Varying a minibinder against a pyridoxamine 5'-phosphate oxidase domain protein

The starting design is a helical minibinder of 90 residues that lies across several loops of its target and the strands and helices beside them. The target is a pyridoxamine 5'-phosphate oxidase N-terminal domain-containing protein from the Terrabacteria group, possibly just one domain of it.

Target sequence: MPKLAGDVKETFSKTAIYAVATASKDGVPNVVPIHFVKIYDESNDIILLVDNFMNKTLKNLEDNSRIAISVWDLDKKLAFQIKGEATIVKSGKPFDDASDWVKKTMPDLKPKSAILLKVTNVYNCQPGPDLGKEL

Starting binder: NAKEEKEARQILAILRGFDEFQGYLRELSKEELRKFAVDFYEAANPETFNPKVERKLRRKLKKMNAAQLRDAVAENYAFAIVADKEKRRQ

Structure prediction before any mutation:
């Protein structure tokens, strides 16, 4: 079942800055704001993140592939936590796609890598009857 | 418009506290910072950016020190983020 459809997809399209969480091997959390995040392959539950400025985030991903993303829409009062497993790529189609996307938008930025996030779980985080429920 | 400007100002406040972004900017030369400032300005203002606007912007940037240039880059990036988000909406 697609996890990135409906209200999740809509919320992603309205978001300028994504809250992206990673952790060290020992579980020390890190949360950073990232702009270049999008649904890459909705049918296979893949999100693409672009590494323009990553430092601690990338170091964490080298030792711990887990990512969580928080997104919300204050107008519709919806919020989601998205969890998954990351793959760091520095060549090939996903990296070329990330580079092309950044180049069309902000051509002097040069991505160091792209991150393919295979989504495993999506949870409702908004108050109300669905709070905490998995999609 | 006023909603987009408000959002960009909020994002700029976030970027000013974002250590990975600020650390990245501190490693850049003034020439590199000027390039980013122009690039992000064009991304933020694609329909009004032209050679006259570019020349005026470059004259202003030439007078800035490194700290002022980093602030200009952050501001233009924040507005470019909002513009990019608006372009991607379905």
């Amino acid at each position: 079942m697609p996890k990135l459809a409906g209200d999740v997809k809509e919320t992603f399209s309205k978001t300028a800055i994504y809250a992206v969480a990673t952790a060290s091997k020992d579980g020390v959390p890190n949360v950073v704001p990232i702009h270049f995040v999008k649904i890459y392959d909705e049918s296979n539950d893949i999100i693409l993140l672009v590494d323009n400025f990553m430092n601690k985030t990338l170091k964490n991903l080298e030792d711990n592939s887990r990512i969580a993303i928080s997104v919300w829409d204050l107008d519709k009062k919806l919020a989601f936590q998205i969890k998954g497993e990351a793959t760091i790529v520095k060549s090939g189609k996903p990296f070329d796609d990330a580079s092309d996307w950044v180049k069309k938008t902000m051509p002097d930025l040069k991505p160091k890598s792209a991150i393919l996030l295979k989504v495993t779980n999506v949870y409702n985080c908004q108050p109300g009857p669905d709070l905490g429920k998995e999609l | 418009n006023a909603k987009e400007e408000k959002e960009a100002r909020q994002i700029l406040a976030i970027l000013r506290g974002f250590d990975e972004f600020q650390g990245y900017l501190r490693e850049l030369s003034k020439e590199e910072l000027r390039k980013f400032a122009v690039d992000f300005y064009e991304a933020a203002n694609p329909e009004t950016f032209n050679p006259k606007v570019e020349r005026k912007l470059r004259r202003k940037l030439k007078k800035m020190n490194a700290a002022q240039l980093r602030d200009a880059v952050a501001e233009n990036y924040a507005f470019a983020i909002v513009a990019d988000k608006e372009k991607r909406r379905q």

Binder helix 1 and the following loop rest against target I17, V32 and P33. Helix 2 meets the target stretch from F53 to T57, helix 3 faces the target loop from M106 to L109, and helix 5 runs past target A16, H35 and T105.

Every structure and outcome here is computed, with no affinity measurement behind it. Each step edits the best design so far, called the parent sequence, and is compared with it.

1. Q: What do Y24L and R89Q do together? A: Predicted binding is weaker. In helix 2, leucine still touches target F53 but has no aromatic ring to offer it. In helix 5, Q89 hydrogen bonds to the backbone of target S13, where arginine simply rested. Binder A80 and I81 also lose touch with target M106 and A16, respectively. Neither edit can be blamed alone, and both are dropped.

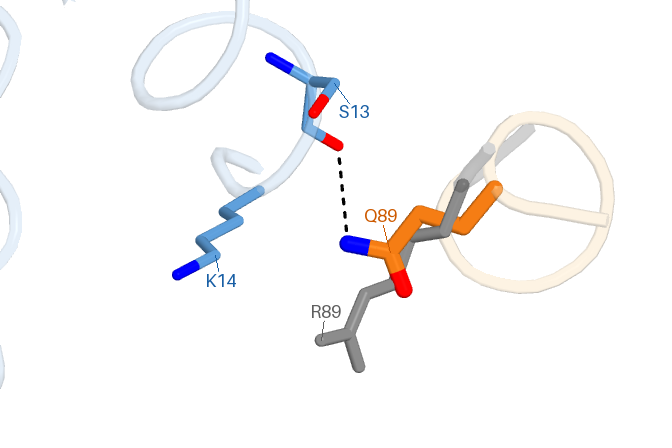
R89Q beside target S13 and K14, with the old side chain gray, the new one orange and target residues blue. Only one of the repeated predictions is pictured each time, with dashes for its possible hydrogen bonds; the text counts only contacts that most of the models share.

2. Q: How does helix 5 take I81Y with K85N? A: The pair is predicted to be harmful. Tyrosine keeps isoleucine's contact with target H35 but loses target A16. Asparagine trades lysine's spread across target K14, T15 and A16 for a hydrogen bond to the A16 backbone. A poorer fit along this stretch may be the cost, and the parent sequence stays.

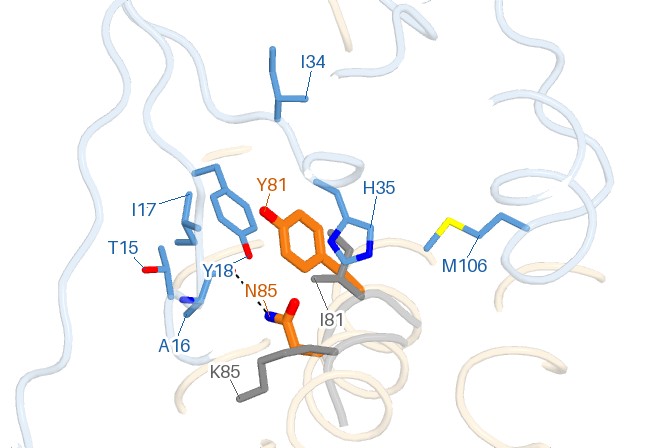
I81Y and K85N near target T15, A16, I17 and H35.

3. Q: What about F21K plus D84E? A: The modelled interaction gets much weaker, so neither is kept. Binder F21 lies against target F53, whereas lysine finds no lasting partner. E84 retains the hydrogen bond to target H35 and exchanges the one to target T105 for target W101. Losing the aromatic pairing is a plausible cause, though this step cannot separate the edits.

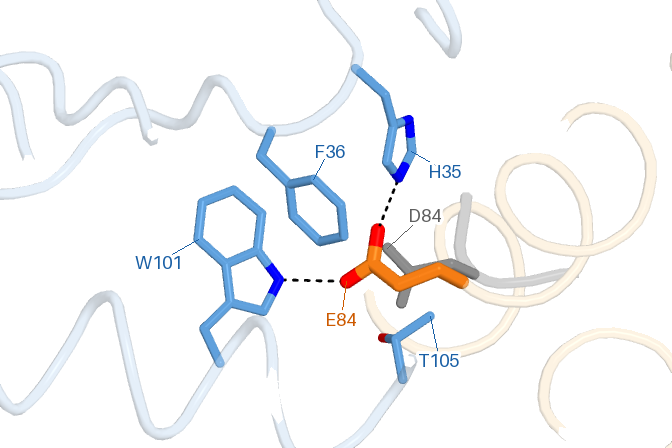
D84E among target H35, F36, W101 and T105.

4. Q: What follows from F40M and R88W? A: They are predicted to diminish binding and are set aside. In helix 3, F40 spans target M106 and L109, while methionine reaches only M106. Tryptophan at 88 lies against target K38 and W101 but gives up arginine's hydrogen bond to the backbone of target V37. Either loss could matter.

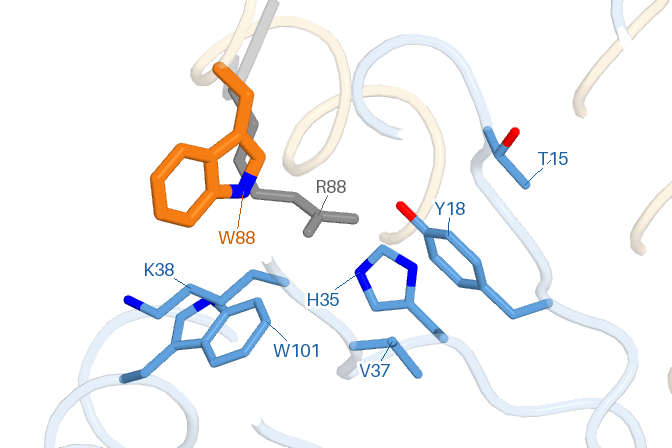
R88W with target V37, K38 and W101 nearby.

5. Q: How do I81M and D84G fare? A: By the model, this variant is less likely to bind. Methionine stays on target H35 and shifts from target A16 to I17. Glycine, having no side chain, loses aspartate's hydrogen bonds to target H35 and T105, and may also loosen the helix. Gains elsewhere, including a salt bridge from binder K3 to target D75, apparently do not compensate. The parent sequence stands.

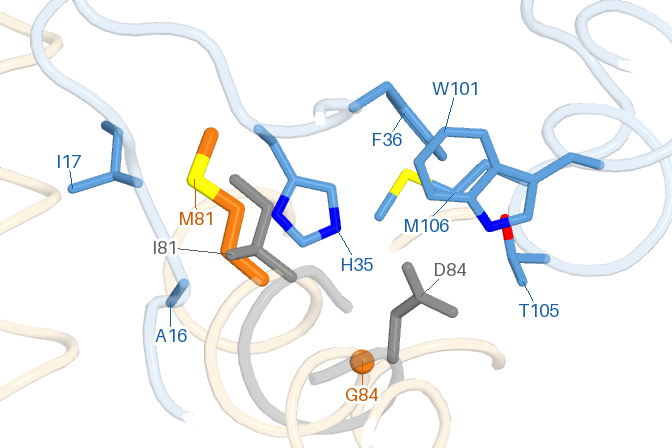
I81M and D84G facing target A16, I17, H35 and T105.

6. Q: What does I81F do by itself? A: Predicted binding is far weaker, and the edit is discarded. Isoleucine sits against target A16 and H35, but with phenylalanine the binder cannot be placed reliably, so there are no new contacts to read. The rigid ring may be too bulky for this spot.

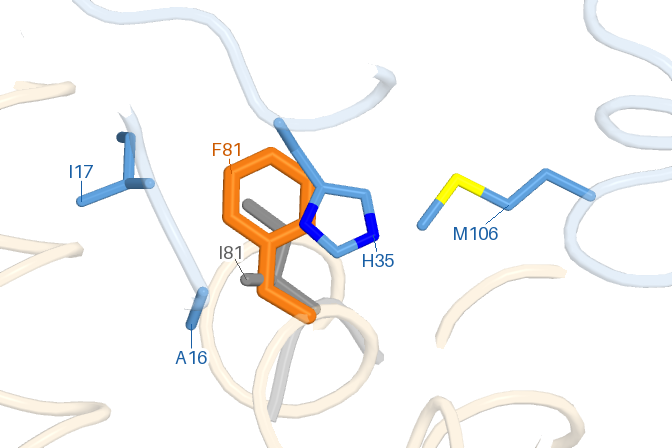
I81F alongside target A16, I17, H35 and M106.

7. Q: What happens when D39F accompanies I81F? A: This combination is predicted to be very harmful and is also dropped. In the parent sequence, D39 lies along target M106, P107 and D108 and hydrogen bonds to the D108 backbone. The variant has no trustworthy bound arrangement. Since I81F does that alone, the result says little about D39F.

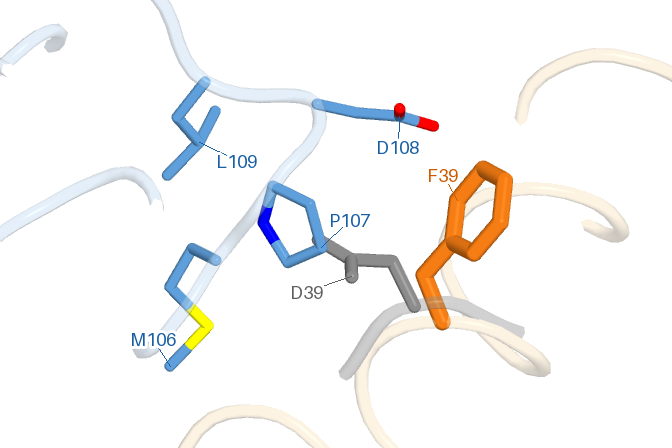
D39F at the target loop from M106 to L109.

8. Q: What is the effect of E7I with E20L? A: The design is far less likely to bind, by the model, and its position on the target becomes uncertain. Binder E7 only grazes target A16, but E20 hydrogen bonds to the backbone of target N55, K56 and T57. A leucine side chain cannot make those bonds, so E20L is the likelier cause, although it is not tested alone. Neither edit is kept.

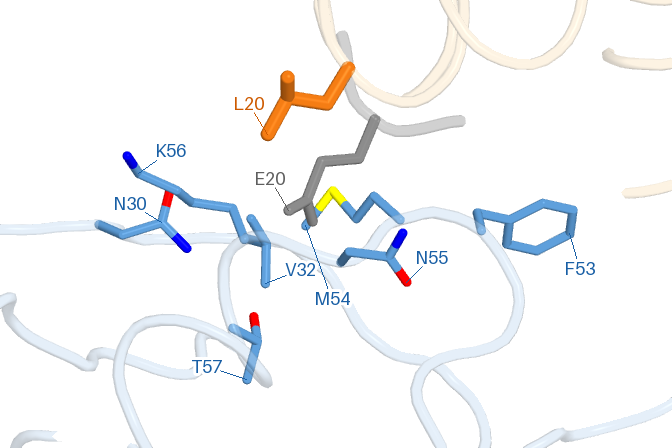
E20L near target N55, K56 and T57.

9. Q: What does adding a hydroxyl through F40Y do? A: It is predicted to be harmless, with binding about the same. The ring stays on target M106 and touches target P107 in place of L109, which binder Y24 now reaches. Either aromatic residue seems able to cover this loop. With no clear gain, the parent sequence keeps F40.

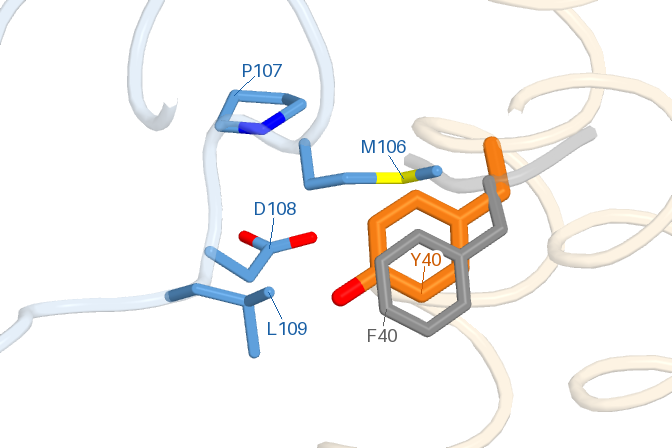
F40Y beside target M106, P107 and L109.

10. Q: How does the single edit F21E turn out? A: It is predicted to diminish binding greatly, so F21 stays. Glutamate still touches target F53 and adds target M54, while helix 3 loses some of its hold on target P107 and D108. A charged group is probably a poor substitute for a ring against these nonpolar side chains, which also fits the lysine variant in step 3.

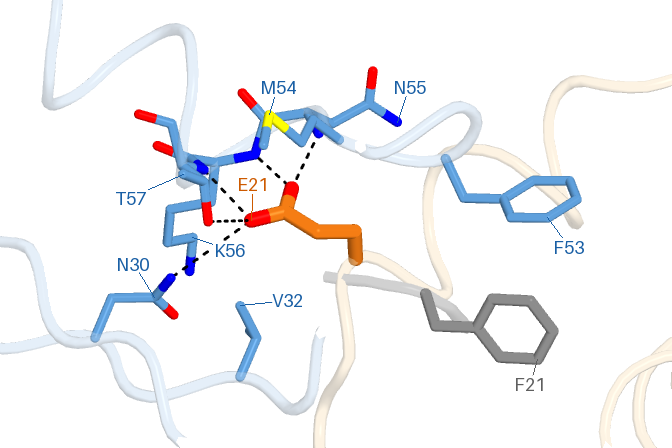
F21E near target F53 and M54, with the old binder laid onto the new pose.

11. Q: What comes of K85A? A: The modelled interaction gets stronger, and K85A joins the parent sequence. Lysine stretches over target K14, T15 and A16, whereas alanine touches only A16, and binder R89 gains a hydrogen bond to the backbone of target K14. Alanine favors helices, and removing a positive charge near target K14 may also help. Charge alone may not be enough, since the variant with neutral N85 fares worse, albeit alongside I81Y.

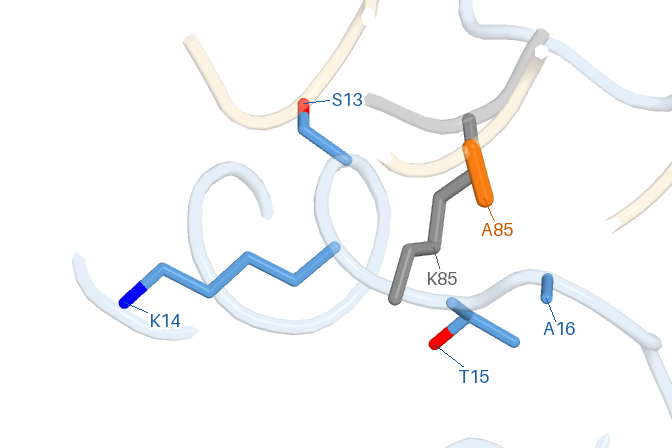
K85A next to target S13, K14, T15 and A16.

12. Q: How does the loop after helix 1 respond to F18L? A: The edit is predicted to be harmful and is left behind. Leucine touches target V32 and P33 just as phenylalanine does, and binder D39 even regains contacts with target P107 and the D108 backbone. The contacts do not explain this result.

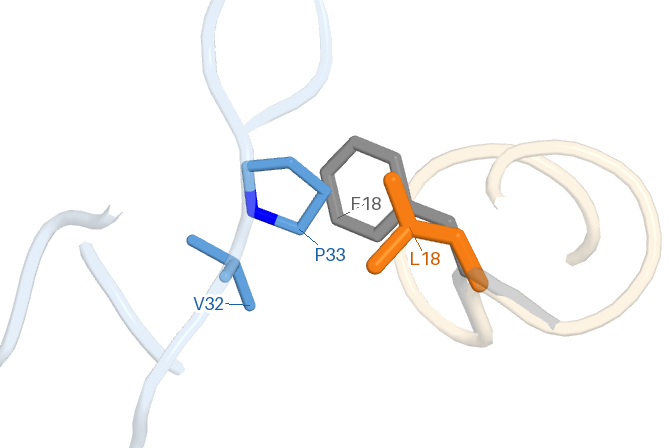
F18L against target V32 and P33.

13. Q: Where do I81Y and R89D lead? A: Predicted binding is much weaker, and both are dropped. In the parent sequence, I81 nestles among target A16, I17 and H35, and R89 bonds to the backbone of target K14. No dependable placement emerges for the variant. R89D may contribute, but every variant with an aromatic ring at 81 has lost ground, which suggests limited room.

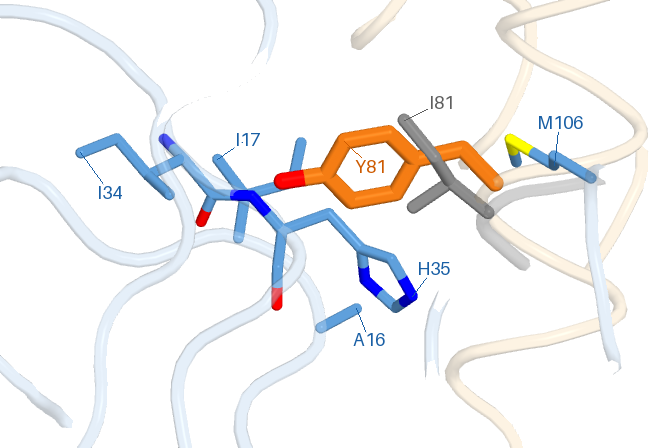
I81Y among target A16, I17, I34 and H35.

14. Q: What do F36L and D39S do in helix 3? A: They are predicted to boost binding, and both are carried forward. Binder D39 holds a negative charge close to target D108, while serine is neutral and hydrogen bonds to that residue. Leucine at binder position 36 keeps the contact with target D108 but lets go of target L109. Relief of charge repulsion is a reasonable explanation, though neither edit is isolated.

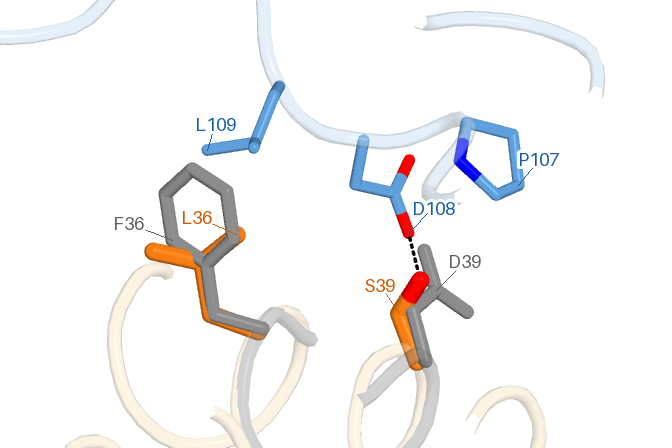
D39S and F36L opposite target P107, D108 and L109.

15. Q: How does F18D fare together with A43V? A: The pair is predicted to be helpful and enters the parent sequence. Alanine at 43 only brushes target T105 and M106, while the larger valine settles against M106. D18 keeps target P33 but leaves target V32, which binder E20 now touches. Binder R88 also moves its backbone hydrogen bond from target V37 to T15. Better nonpolar cover of target M106 may contribute, but the gain belongs to the pair.

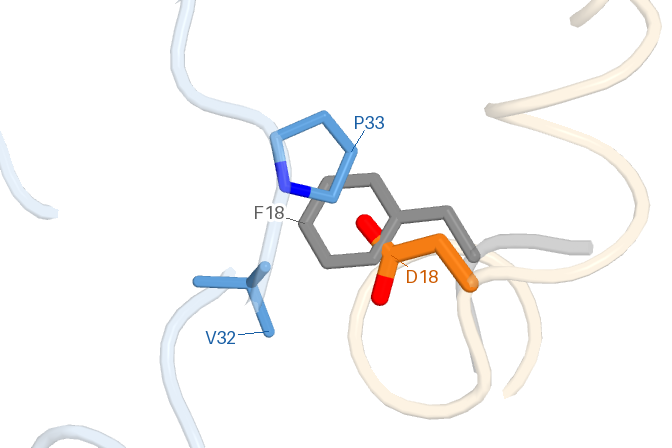
F18D beside target V32 and P33.

16. Q: What changes with E31K and S39A? A: Predicted binding is essentially unchanged, so the parent sequence stays. Binder position 31 makes no lasting target contact with either side chain. Alanine at 39 still touches target D108 without serine's hydrogen bond, and binder K35 loses its salt bridge to the same residue. Those polar links appear dispensable, and avoiding a like charge may matter more.

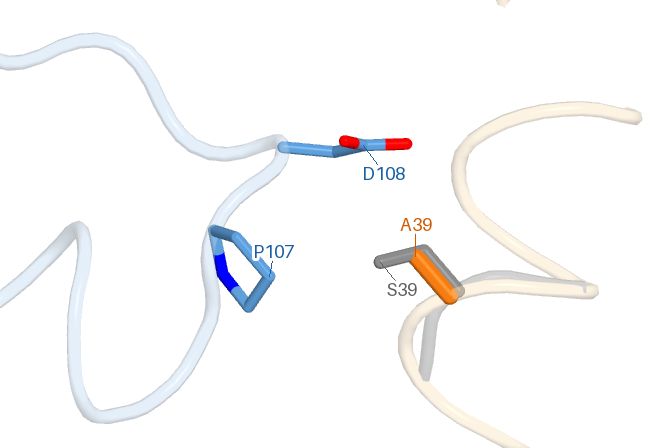
S39A near target P107 and D108.

The best design overall is the one from step 15, carrying F18D, F36L, D39S, A43V and K85A. Its predicted binding is far stronger than that of the starting design, and its interface is modelled with confidence.

Final binder: NAKEEKEARQILAILRGDDEFQGYLRELSKEELRKLAVSFYEVANPETFNPKVERKLRRKLKKMNAAQLRDAVAENYAFAIVADAEKRRQ

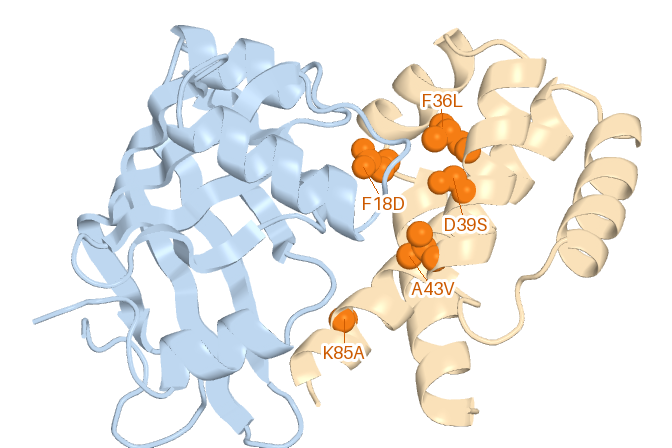
The final complex, with the target pale blue, the binder pale orange and side chains that differ from the start as orange spheres.

So what does this target want from a binder? On helix 2, the predictions favor aromatic rings at 21 and 24 against target F53, with the firmest evidence at 21, where both charged replacements appear in far weaker variants. They also favor keeping E20, which hydrogen bonds to the target backbone around N55 and T57.

On helix 3, the predictions favor nonpolar cover for target M106, from an aromatic residue at 40 and probably valine at 43. Position 39, beside target D108, seems best served by a small neutral residue such as serine or alanine.

On helix 5, the favored arrangement is isoleucine at 81 against target A16, I17 and H35, aspartate at 84 bonding to target H35, and alanine at 85. Arginines at 88 and 89 reach the target backbone, though they and D84 are varied only in paired edits. The predictions argue against a charge at 21, an aromatic ring at 81 and leucine at 18, and, less directly, against a nonpolar residue at 20 or an acid at 39.